Designing a nanobody against a gammaproteobacterial protein phosphatase

A phenylalanine sits in a loop just past a helix of our target, a protein phosphatase from Gammaproteobacteria. A tyrosine, leucines and valines extend this nonpolar surface, and charged residues border it.

Target sequence: MSETQAQLRITGHTDTGRRREHNQDHIGFDQELGIAVLADGMGGHKAGEVAAHMAVKFVLEKLQKLVLQETSVSITGSQLLEFVSNTISSSNTEIFRAQEKEEAYRSMGTTIVAALVVGSQVYVGHVGDSRLYLYRNRTVKRLTKDHSLVQDLIDRGFYTEREARGANVGHVVTRAMGTKLDVDVDTAEESLLPYDLLMLCSDGLTDMVSDWQIAETIDENIADLDLAAKKLIALANLNGGKDNISVILMQT

Starting nanobody: QVQLQESGGGLVQAGGSLRLSCAASGYNLIILFTGWYRQAPGKEREFVAAIFINGIINYADSVKGRFTISRDNAKNTVYLQMNSLKPEDTAVYYCAAIVDSPHGPVAYWGQGTQVTVSS

Predicted starting complex, target first:
């Protein structure tokens, strides 16, 4: 007998943080269809909020249409992953063209991380430094690689991970939605086990809360995902709340 | 096409000073990062100092307080002022830069300049 995916539970929360006047993060999800999308907006005069909203709305709606229209098992995992990637690319072009037409939106952009769960698989697409983690066996594993200068330096061997952690290099994003006509979308696919938990997040969480603290908070609250998400945000705020904080948790 | 040109190396007595320059040339150049690295004979190449597009500066512990990195954006040139030089600073010094491009960041290396510190 083919194993069908167990009931998926999704919760999401976003918070302005303690230092920012506006929340330029945006989240969207669909528990019934297994979709989660998170975007971290950038740009002044609320332009980042517009970019993030456009990205989440476009991608969520397109993925919803895909899942609702697909009624057979003929679509492959590689086709699903390609669809996720192409949807994000199309959203990038929409944002880029909107900023060309409106001076107030100049330099607007956003990250994006999107997850589509079908059966026992997750299909991931992302641009920027918002992240997807897998919680399994009381630990967290990052499934995405940041599109950031610091990550590029590590990848090239210019810095070790230890050196990069000790060097206050700030956040220079090397790839973002909406800043160029085309963008390279990174994708990933992962097999899920029962009770695996996925976490989408913006850097407002991970700048304030270590991987170990994230894992501990999830573990202590595994029976109540909504509380787990709220406690993660609360911990980020306790530790400084320097940026907007967004979390989506998905459990199989 | 980006090119990095180092200059300012040479022979100096211990306790002396040298100023290295790394000039970058190219069209519509957006430099995200410029770093100085050095390699002494028989040793691995090691980090010395770096300056980021946002103005953040990092130094290796072995050079803190003696070396100063600075930048002239008008000339696309980064400088390494090396004071209180020691024999163990003897190495080939390389400039490296990360440059923004339409298809993502690209790294460039200079040819290197020899610094020799005599006792």
């Amino acid at each position: 007998m083919s194993e069908t995916q167990a009931q998926l539970r999704i919760t999401g929360h976003t918070d302005t943080g303690r230092r920012r006047e506006h929340n330029q993060d945006h989240i969207g999800f669909d528990q019934e269809l297994g979709i989660a999308v998170l975007a971290d907006g950038m740009g002044g005069h609320k332009a980042g909020e517009v970019a993030a909203h456009m990205a989440v709305k476009f991608v969520l709606e397109k993925l919803q249409k895909l899942v609702l229209q697909e009624t057979s098992v003929s679509i492959t995992g590689s086709q699903l992953l390609e669809f996720v990637s192409n949807t994000i690319s199309s959203s990038n072009t929409e944002i880029f063209r909107a900023q060309e037409k409106e001076e107030a939106y100049r330099s607007m952009g956003t990250t994006i991380v999107a997850a589509l769960v079908v059966g026992s698989q997750v299909y991931v697409g992302h641009v920027g430094d918002s992240r997807l983690y897998l919680y399994r066996n009381r630990t967290v594993k990052r499934l995405t690689k940041d599109h950031s200068l610091v990550q590029d330096l590590i990848d090239r061997g210019f810095y070790t991970e230890r050196e990069a952690r000790g060097a206050n290099v700030g956040h220079v994003v090397t790839r973002a939605m909406g800043t160029k006509l085309d963008v390279d979308v990174d994708t990933a696919e992962e097999s899920l086990l029962p009770y695996d938990l996925l976490m989408l997040c913006s850097d407002g969480l991970t700048d304030m809360v270590s991987d170990w603290q994230i894992a501990e908070t999830i573990d202590e609250n595994i029976a109540d995902l909504d509380l787990a998400a709220k406690k993660l945000i609360a911990l980020a705020n306790l530790n400084g709340g320097k940026d907007n904080i967004s979390v989506i948790l998905m459990q199989t | 096409q980006v090119q990095l040109q180092e200059s300012g190396g040479g022979l100096v007595q211990a306790g002396g000073s040298l100023r290295l320059s790394c000039a970058a040339s190219g069209y519509n150049l957006i430099i995200l990062f410029t770093g100085w690295y050095r390699q002494a004979p028989g040793k691995e190449r090691e980090f010395v100092a770096a300056i980021f597009i946002n103005g953040i500066i990092n130094y290796a512990d072995s050079v803190k307080g003696r070396f100063t990195i600075s930048r002239d954006n008008a000339k696309n040139t980064v400088y390494l002022q090396m004071n209180s030089l020691k024999p163990e600073d003897t190495a080939v010094y390389y400039c490296a830069a990360i440059v923004d491009s339409p298809h993502g960041p690209v790294a460039y290396w200079g040819q290197g300049t020899q610094v020799t510190v005599s006792s």

Numbering runs sequentially along each chain, with no antibody scheme, and every residue named from 149 upward is the target's. All structures and outcomes here are computed predictions, unchecked by experiment.

1. Q: The binder's Ile56, in CDR2, rests on target Asn168 and Val169, while Ala107, in CDR3, lies against Arg156. What do I56G and A107G do? A: Computed binding goes down. Gly56 keeps no lasting contact and Gly107 only grazes Arg156. The lost packing, or glycine's flexibility, probably outweighs new contacts made by binder Asn54 and Asn58.

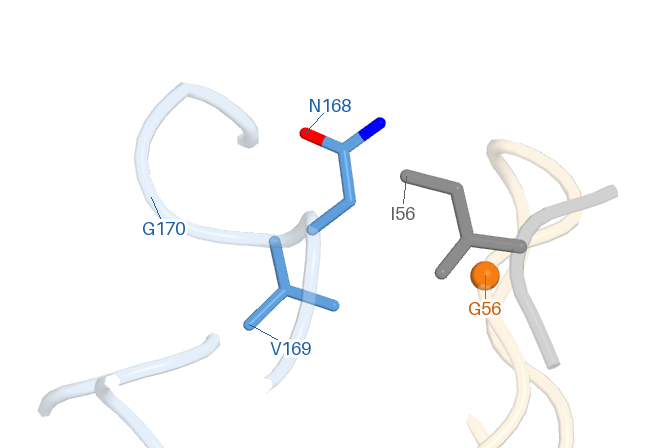
I56G beside target Asn168, Val169 and Gly170, with the old side chain gray, the new orange and target residues blue. Dashes in these pictures mark polar contacts in a single prediction; the text goes by what most predictions agree on, which may be fewer bonds.

2. Q: In CDR3, Ile98 touches target Leu149, Leu153, Arg156 and Phe158, and the backbone of Ser101 hydrogen-bonds to Lys180. How does a mutant with I98L and S101R fare? A: It ranks worse than the start. Arg101 keeps the backbone bond, but Leu98 retains only Arg156. Leucine is about as nonpolar as isoleucine but branches differently, suggesting that shape matters here.

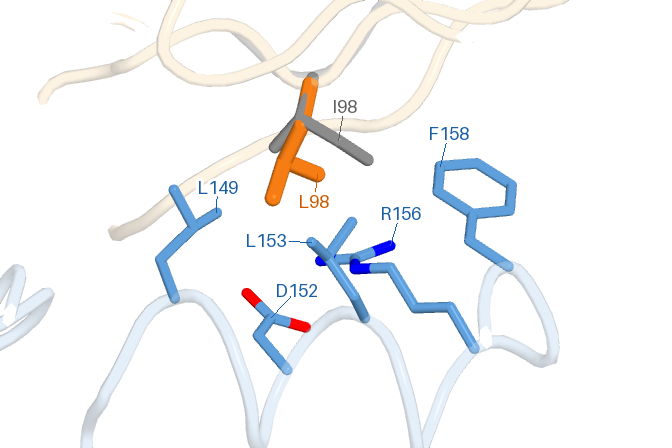
I98L with target Leu149, Leu153, Arg156 and Phe158.

3. Q: Near Ile98 and its largely nonpolar partners, binder Asp100 forms a salt bridge with target Lys180. What follows from I98N and D100Q? A: The pair is predicted to weaken binding greatly, and the nanobody cannot be placed reliably. A polar amide among leucines and the loss of a charge pair could both contribute.

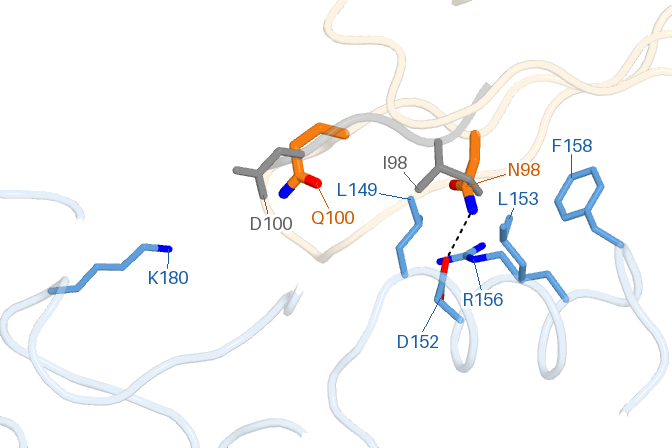
I98N and D100Q with target Leu149, Leu153, Phe158 and Lys180.

4. Q: Phe33, in CDR1, nestles against target Leu149, Leu153, Phe158 and Tyr159, while Pro102, in CDR3, just brushes Lys180. What about F33G with P102G? A: Computed binding falls sharply, leaving no trustworthy structure. Removing the ring plausibly leaves a cavity, and replacing proline may loosen the loop. The start remains the best design so far.

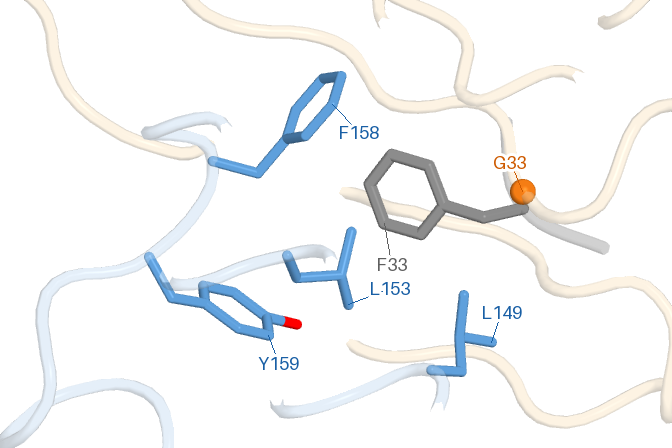
F33G with target Leu149, Leu153, Phe158 and Tyr159.

5. Q: Leu32, in CDR1, contacts target Leu149, and Val106, in CDR3, skims Arg156. What happens with L32Y and V106E? A: This mutant ranks better, and both mutations are carried forward. Tyr32 keeps Leu149 and reaches Val172 and Thr174, while Glu106 still hardly meets Arg156. The larger ring's reach is a likely explanation, even though binder Tyr37 loses its hold on Phe158, but a contribution from the glutamate cannot be excluded.

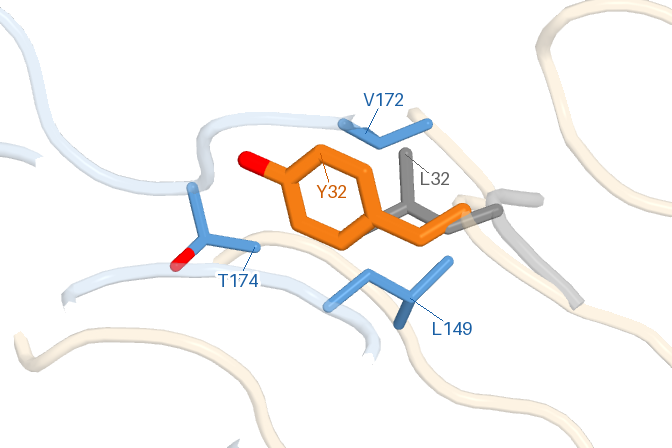
L32Y with target Leu149, Val172 and Thr174.

6. Q: Binder Asp100 pairs with target Lys180, and Ala107 sits against Arg156. How do D100W and A107E affect the complex? A: They are predicted to destabilize it severely, and no dependable arrangement emerges. Tryptophan cannot form the salt bridge, and glutamate, although opposite in charge to Arg156, may not fit where alanine does.

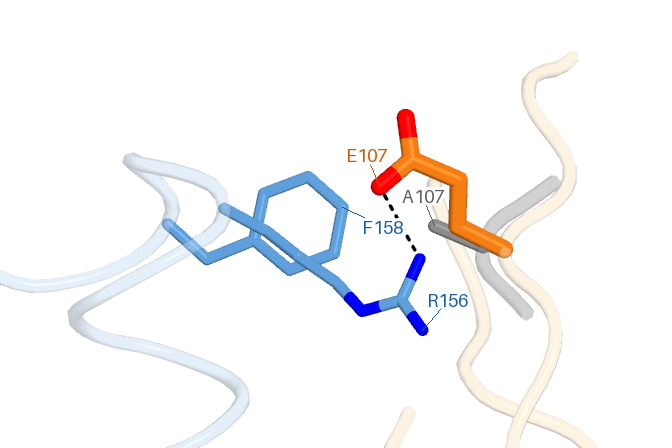
A107E with target Arg156 and Phe158.

7. Q: Asn58, in CDR2, now hydrogen-bonds to the backbone of target Ala167, and Gly104, in CDR3, has no consistent partner. What do N58D and G104R bring? A: Computed binding goes up, making this the best design so far. Asp58 hydrogen-bonds to Tyr159 and touches Ala167. Arg104 forms a salt bridge with Asp184, which binder His103 now also lies against. These gains apparently outweigh placing Arg104 near the positive Arg175, though neither mutation can be credited alone.

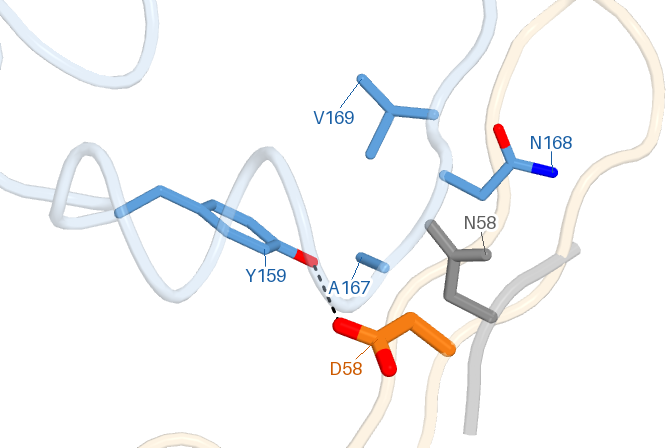
N58D with target Tyr159, Ala167, Asn168 and Val169.

8. Q: Binder Tyr32 spans target Leu149, Val172 and Thr174, and Phe52, in CDR2, covers Leu149, Leu153, Tyr159 and Val169. Where do Y32F and F52A leave us? A: They are predicted to be harmful. Phe32 loses Leu149, Ala52 reaches only Val169, and binder Asn54 gives up its hydrogen bond to the Val169 backbone. Thinner coverage of the leucines probably costs more than scattered new contacts repay.

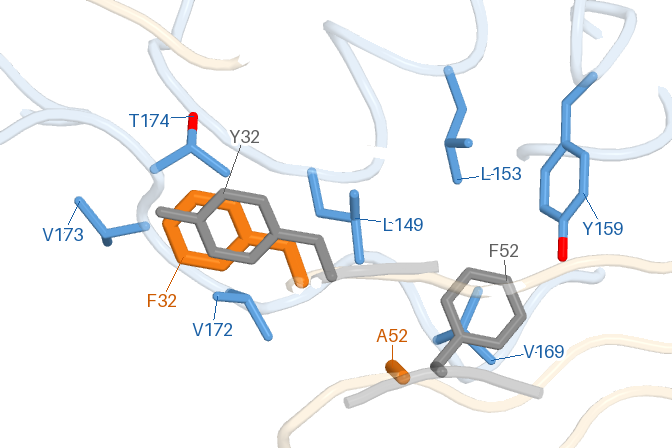
Y32F and F52A with target Leu149, Leu153, Tyr159, Val169, Val172 and Thr174.

9. Q: Binder Asp58 hydrogen-bonds to target Tyr159, and Ile98 lies on Leu149, Leu153 and Phe158. What is the effect of D58M with I98Y? A: The mutant ranks far worse. Met58 touches Tyr159 and Ala167 without the hydrogen bond. Tyr98 reaches Arg156 and hydrogen-bonds to Asp152, but leaves Phe158. The ring may suit this space poorly, and the bond lost at position 58 may add to the cost.

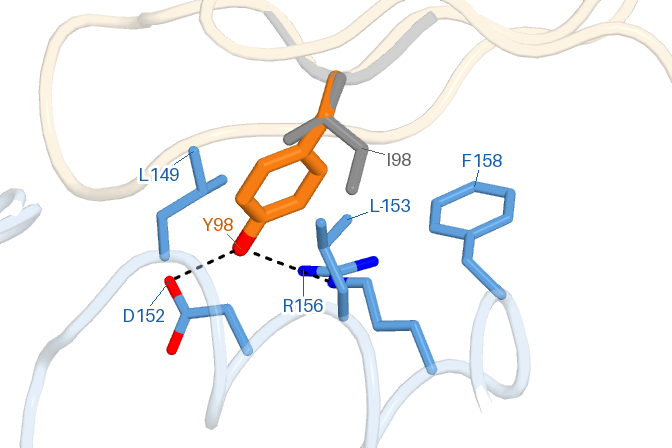
I98Y with target Leu149, Asp152, Leu153, Arg156 and Phe158.

10. Q: Binder Phe52 covers the target's leucines, Tyr159 and Val169, while His103, in CDR3, hydrogen-bonds to Asp184. What should we expect from F52Y and H103R? A: Computed binding drops steeply. Arg103 forms salt bridges with Asp182 and Asp184, and Tyr52 hydrogen-bonds to Tyr159 but no longer packs against it or Leu153. The contacts alone do not explain so large a drop, though burying a hydroxyl in a nonpolar patch may be costly.

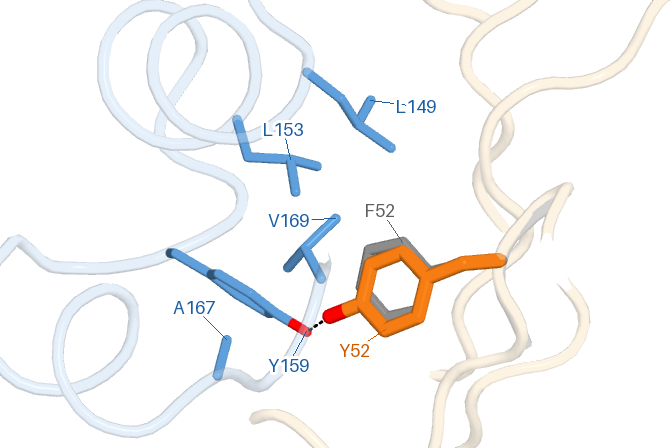
F52Y with target Leu149, Leu153, Tyr159 and Val169.

11. Q: Binder Phe33 sits among target Leu149, Leu153, Phe158 and Tyr159, and Arg104 pairs with Asp184 close to Arg175. How about F33I and R104Q? A: They are predicted to be very harmful, and the nanobody's placement becomes uncertain. Isoleucine may be a poor substitute for a flat ring among aromatic neighbours, while glutamine removes the attraction to Asp184 along with any repulsion from Arg175.

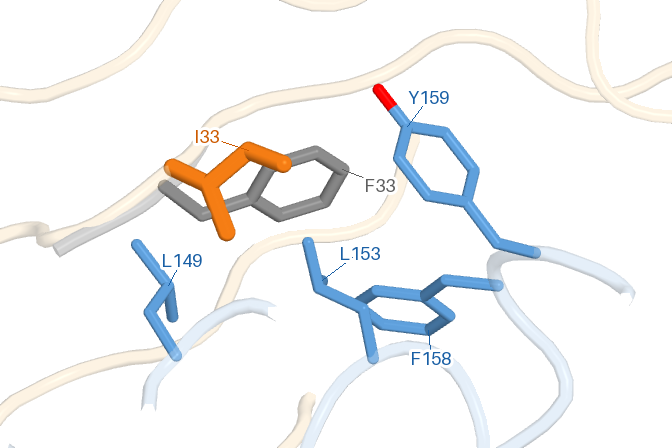
F33I with target Leu149, Leu153, Phe158 and Tyr159.

12. Q: Binder Tyr32 contacts target Leu149, Val172 and Thr174, and Ile56 leans on Val169. What comes of Y32H and I56Q? A: Binding is predicted to weaken greatly. His32 holds only Leu149, and Gln56 trades Val169 for Asn168. Both replacements are more polar, and withdrawing from the target's valines is the likely penalty.

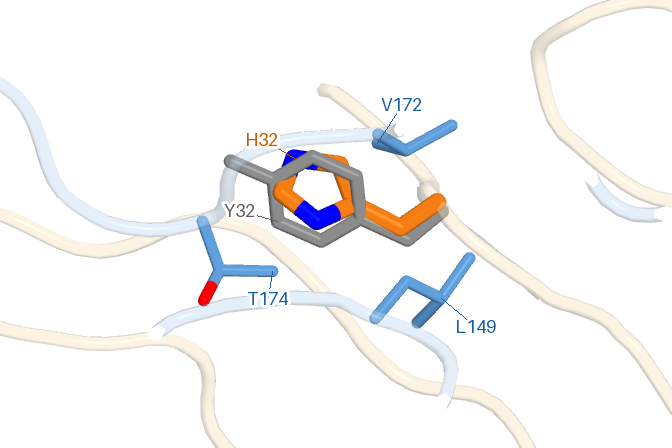
Y32H with target Leu149, Val172 and Thr174.

13. Q: In mutant 7, still the best design so far, His103 hydrogen-bonds to target Asp184 and Ala107 touches Arg156. What do H103R and A107G do together? A: They are predicted to stabilize the complex, and both are kept. Arg103 forms salt bridges with Asp182 and Asp184, and its backbone hydrogen-bonds to that of Asp184. Gly107 nearly lets go of Arg156, but binder Ile98 picks up Arg156 and Asp152, and Tyr37 regains its bond to the Phe158 backbone. Charge pairing probably helps, which points toward F52Y as the problem in mutant 10. Likewise, A107G need not be what hurts mutant 1.

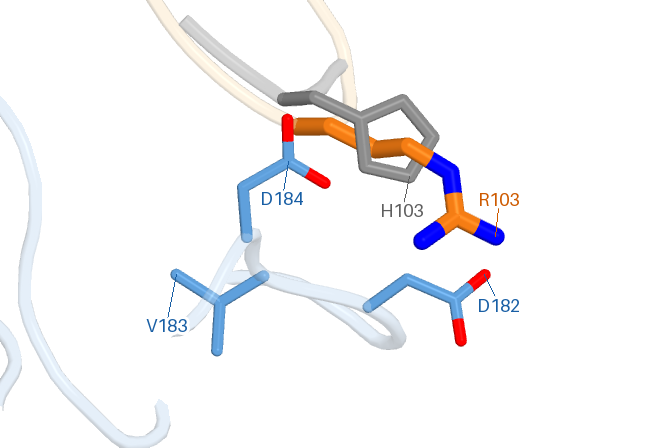
H103R with target Asp182, Val183 and Asp184.

14. Q: Binder Arg103 now engages target Asp182 and Asp184, and Gly107 scarcely reaches Arg156. What changes with R103K and G107V? A: Computed binding goes down. Lys103 touches both aspartates but makes neither the salt bridges nor the backbone bond. Val107 meets Arg156 and Phe158, while binder Tyr37 loses its bond to Phe158 and Phe47 leaves Tyr159. Arginine's broad guanidinium group may span the acids better than lysine's amine, and valine may crowd its neighbours.

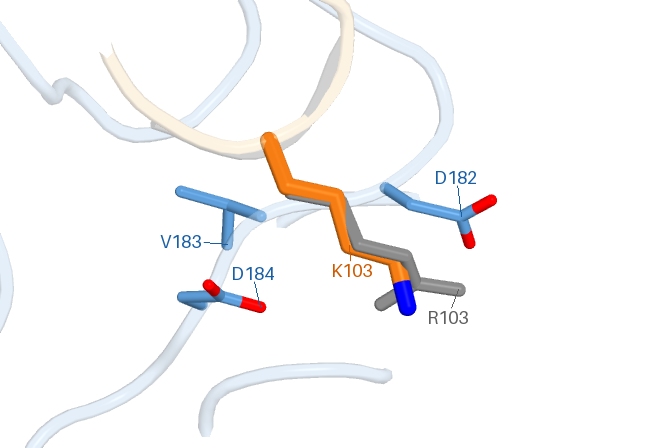
R103K with target Asp182, Val183 and Asp184.

The best design overall is mutant 13, carrying L32Y, N58D, H103R, G104R, V106E and A107G. It ranks far better than the start, and its interface is predicted with confidence.

Final nanobody: QVQLQESGGGLVQAGGSLRLSCAASGYNLIIYFTGWYRQAPGKEREFVAAIFINGIIDYADSVKGRFTISRDNAKNTVYLQMNSLKPEDTAVYYCAAIVDSPRRPEGYWGQGTQVTVSS

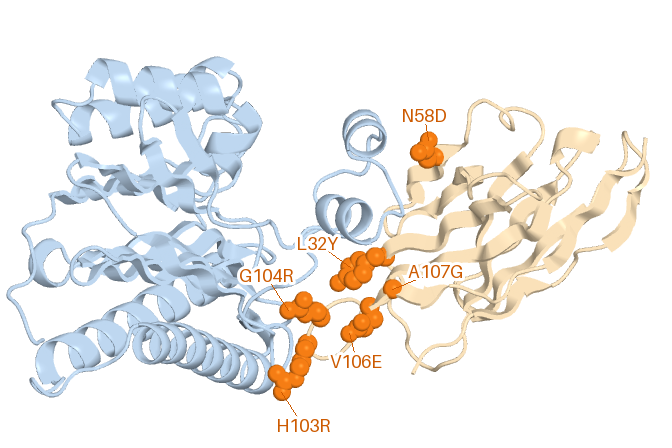
The final complex, with the target pale blue, the binder pale orange and side chains that differ from the start as orange spheres.

What, then, does this target want? The predictions favor a closely fitted nonpolar core, with binder Phe33, Phe52 and Ile98 covering target Leu149, Leu153, Phe158 and Tyr159, supported by framework Tyr37, Phe47 and Trp109. Beside it, they favor a tyrosine at position 32 reaching Val172 and Thr174, a nonpolar side chain at 56 against Val169, and a hydrogen-bond acceptor at 58 for Tyr159.

Along CDR3 they favor complementary charges: Asp100 for target Lys180, and arginines at 103 and 104 for the acidic stretch of Asp182, Asp184 and Asp186. Position 107 appears best kept small.

The predictions argue against shrinking the core rings, making the nonpolar positions more polar, or removing the salt bridges. Even similar-looking replacements, such as leucine at 98, tyrosine at 52 and lysine at 103, turn up in mutants that rank worse. Because the mutations always come in pairs, each single-position preference remains an inference.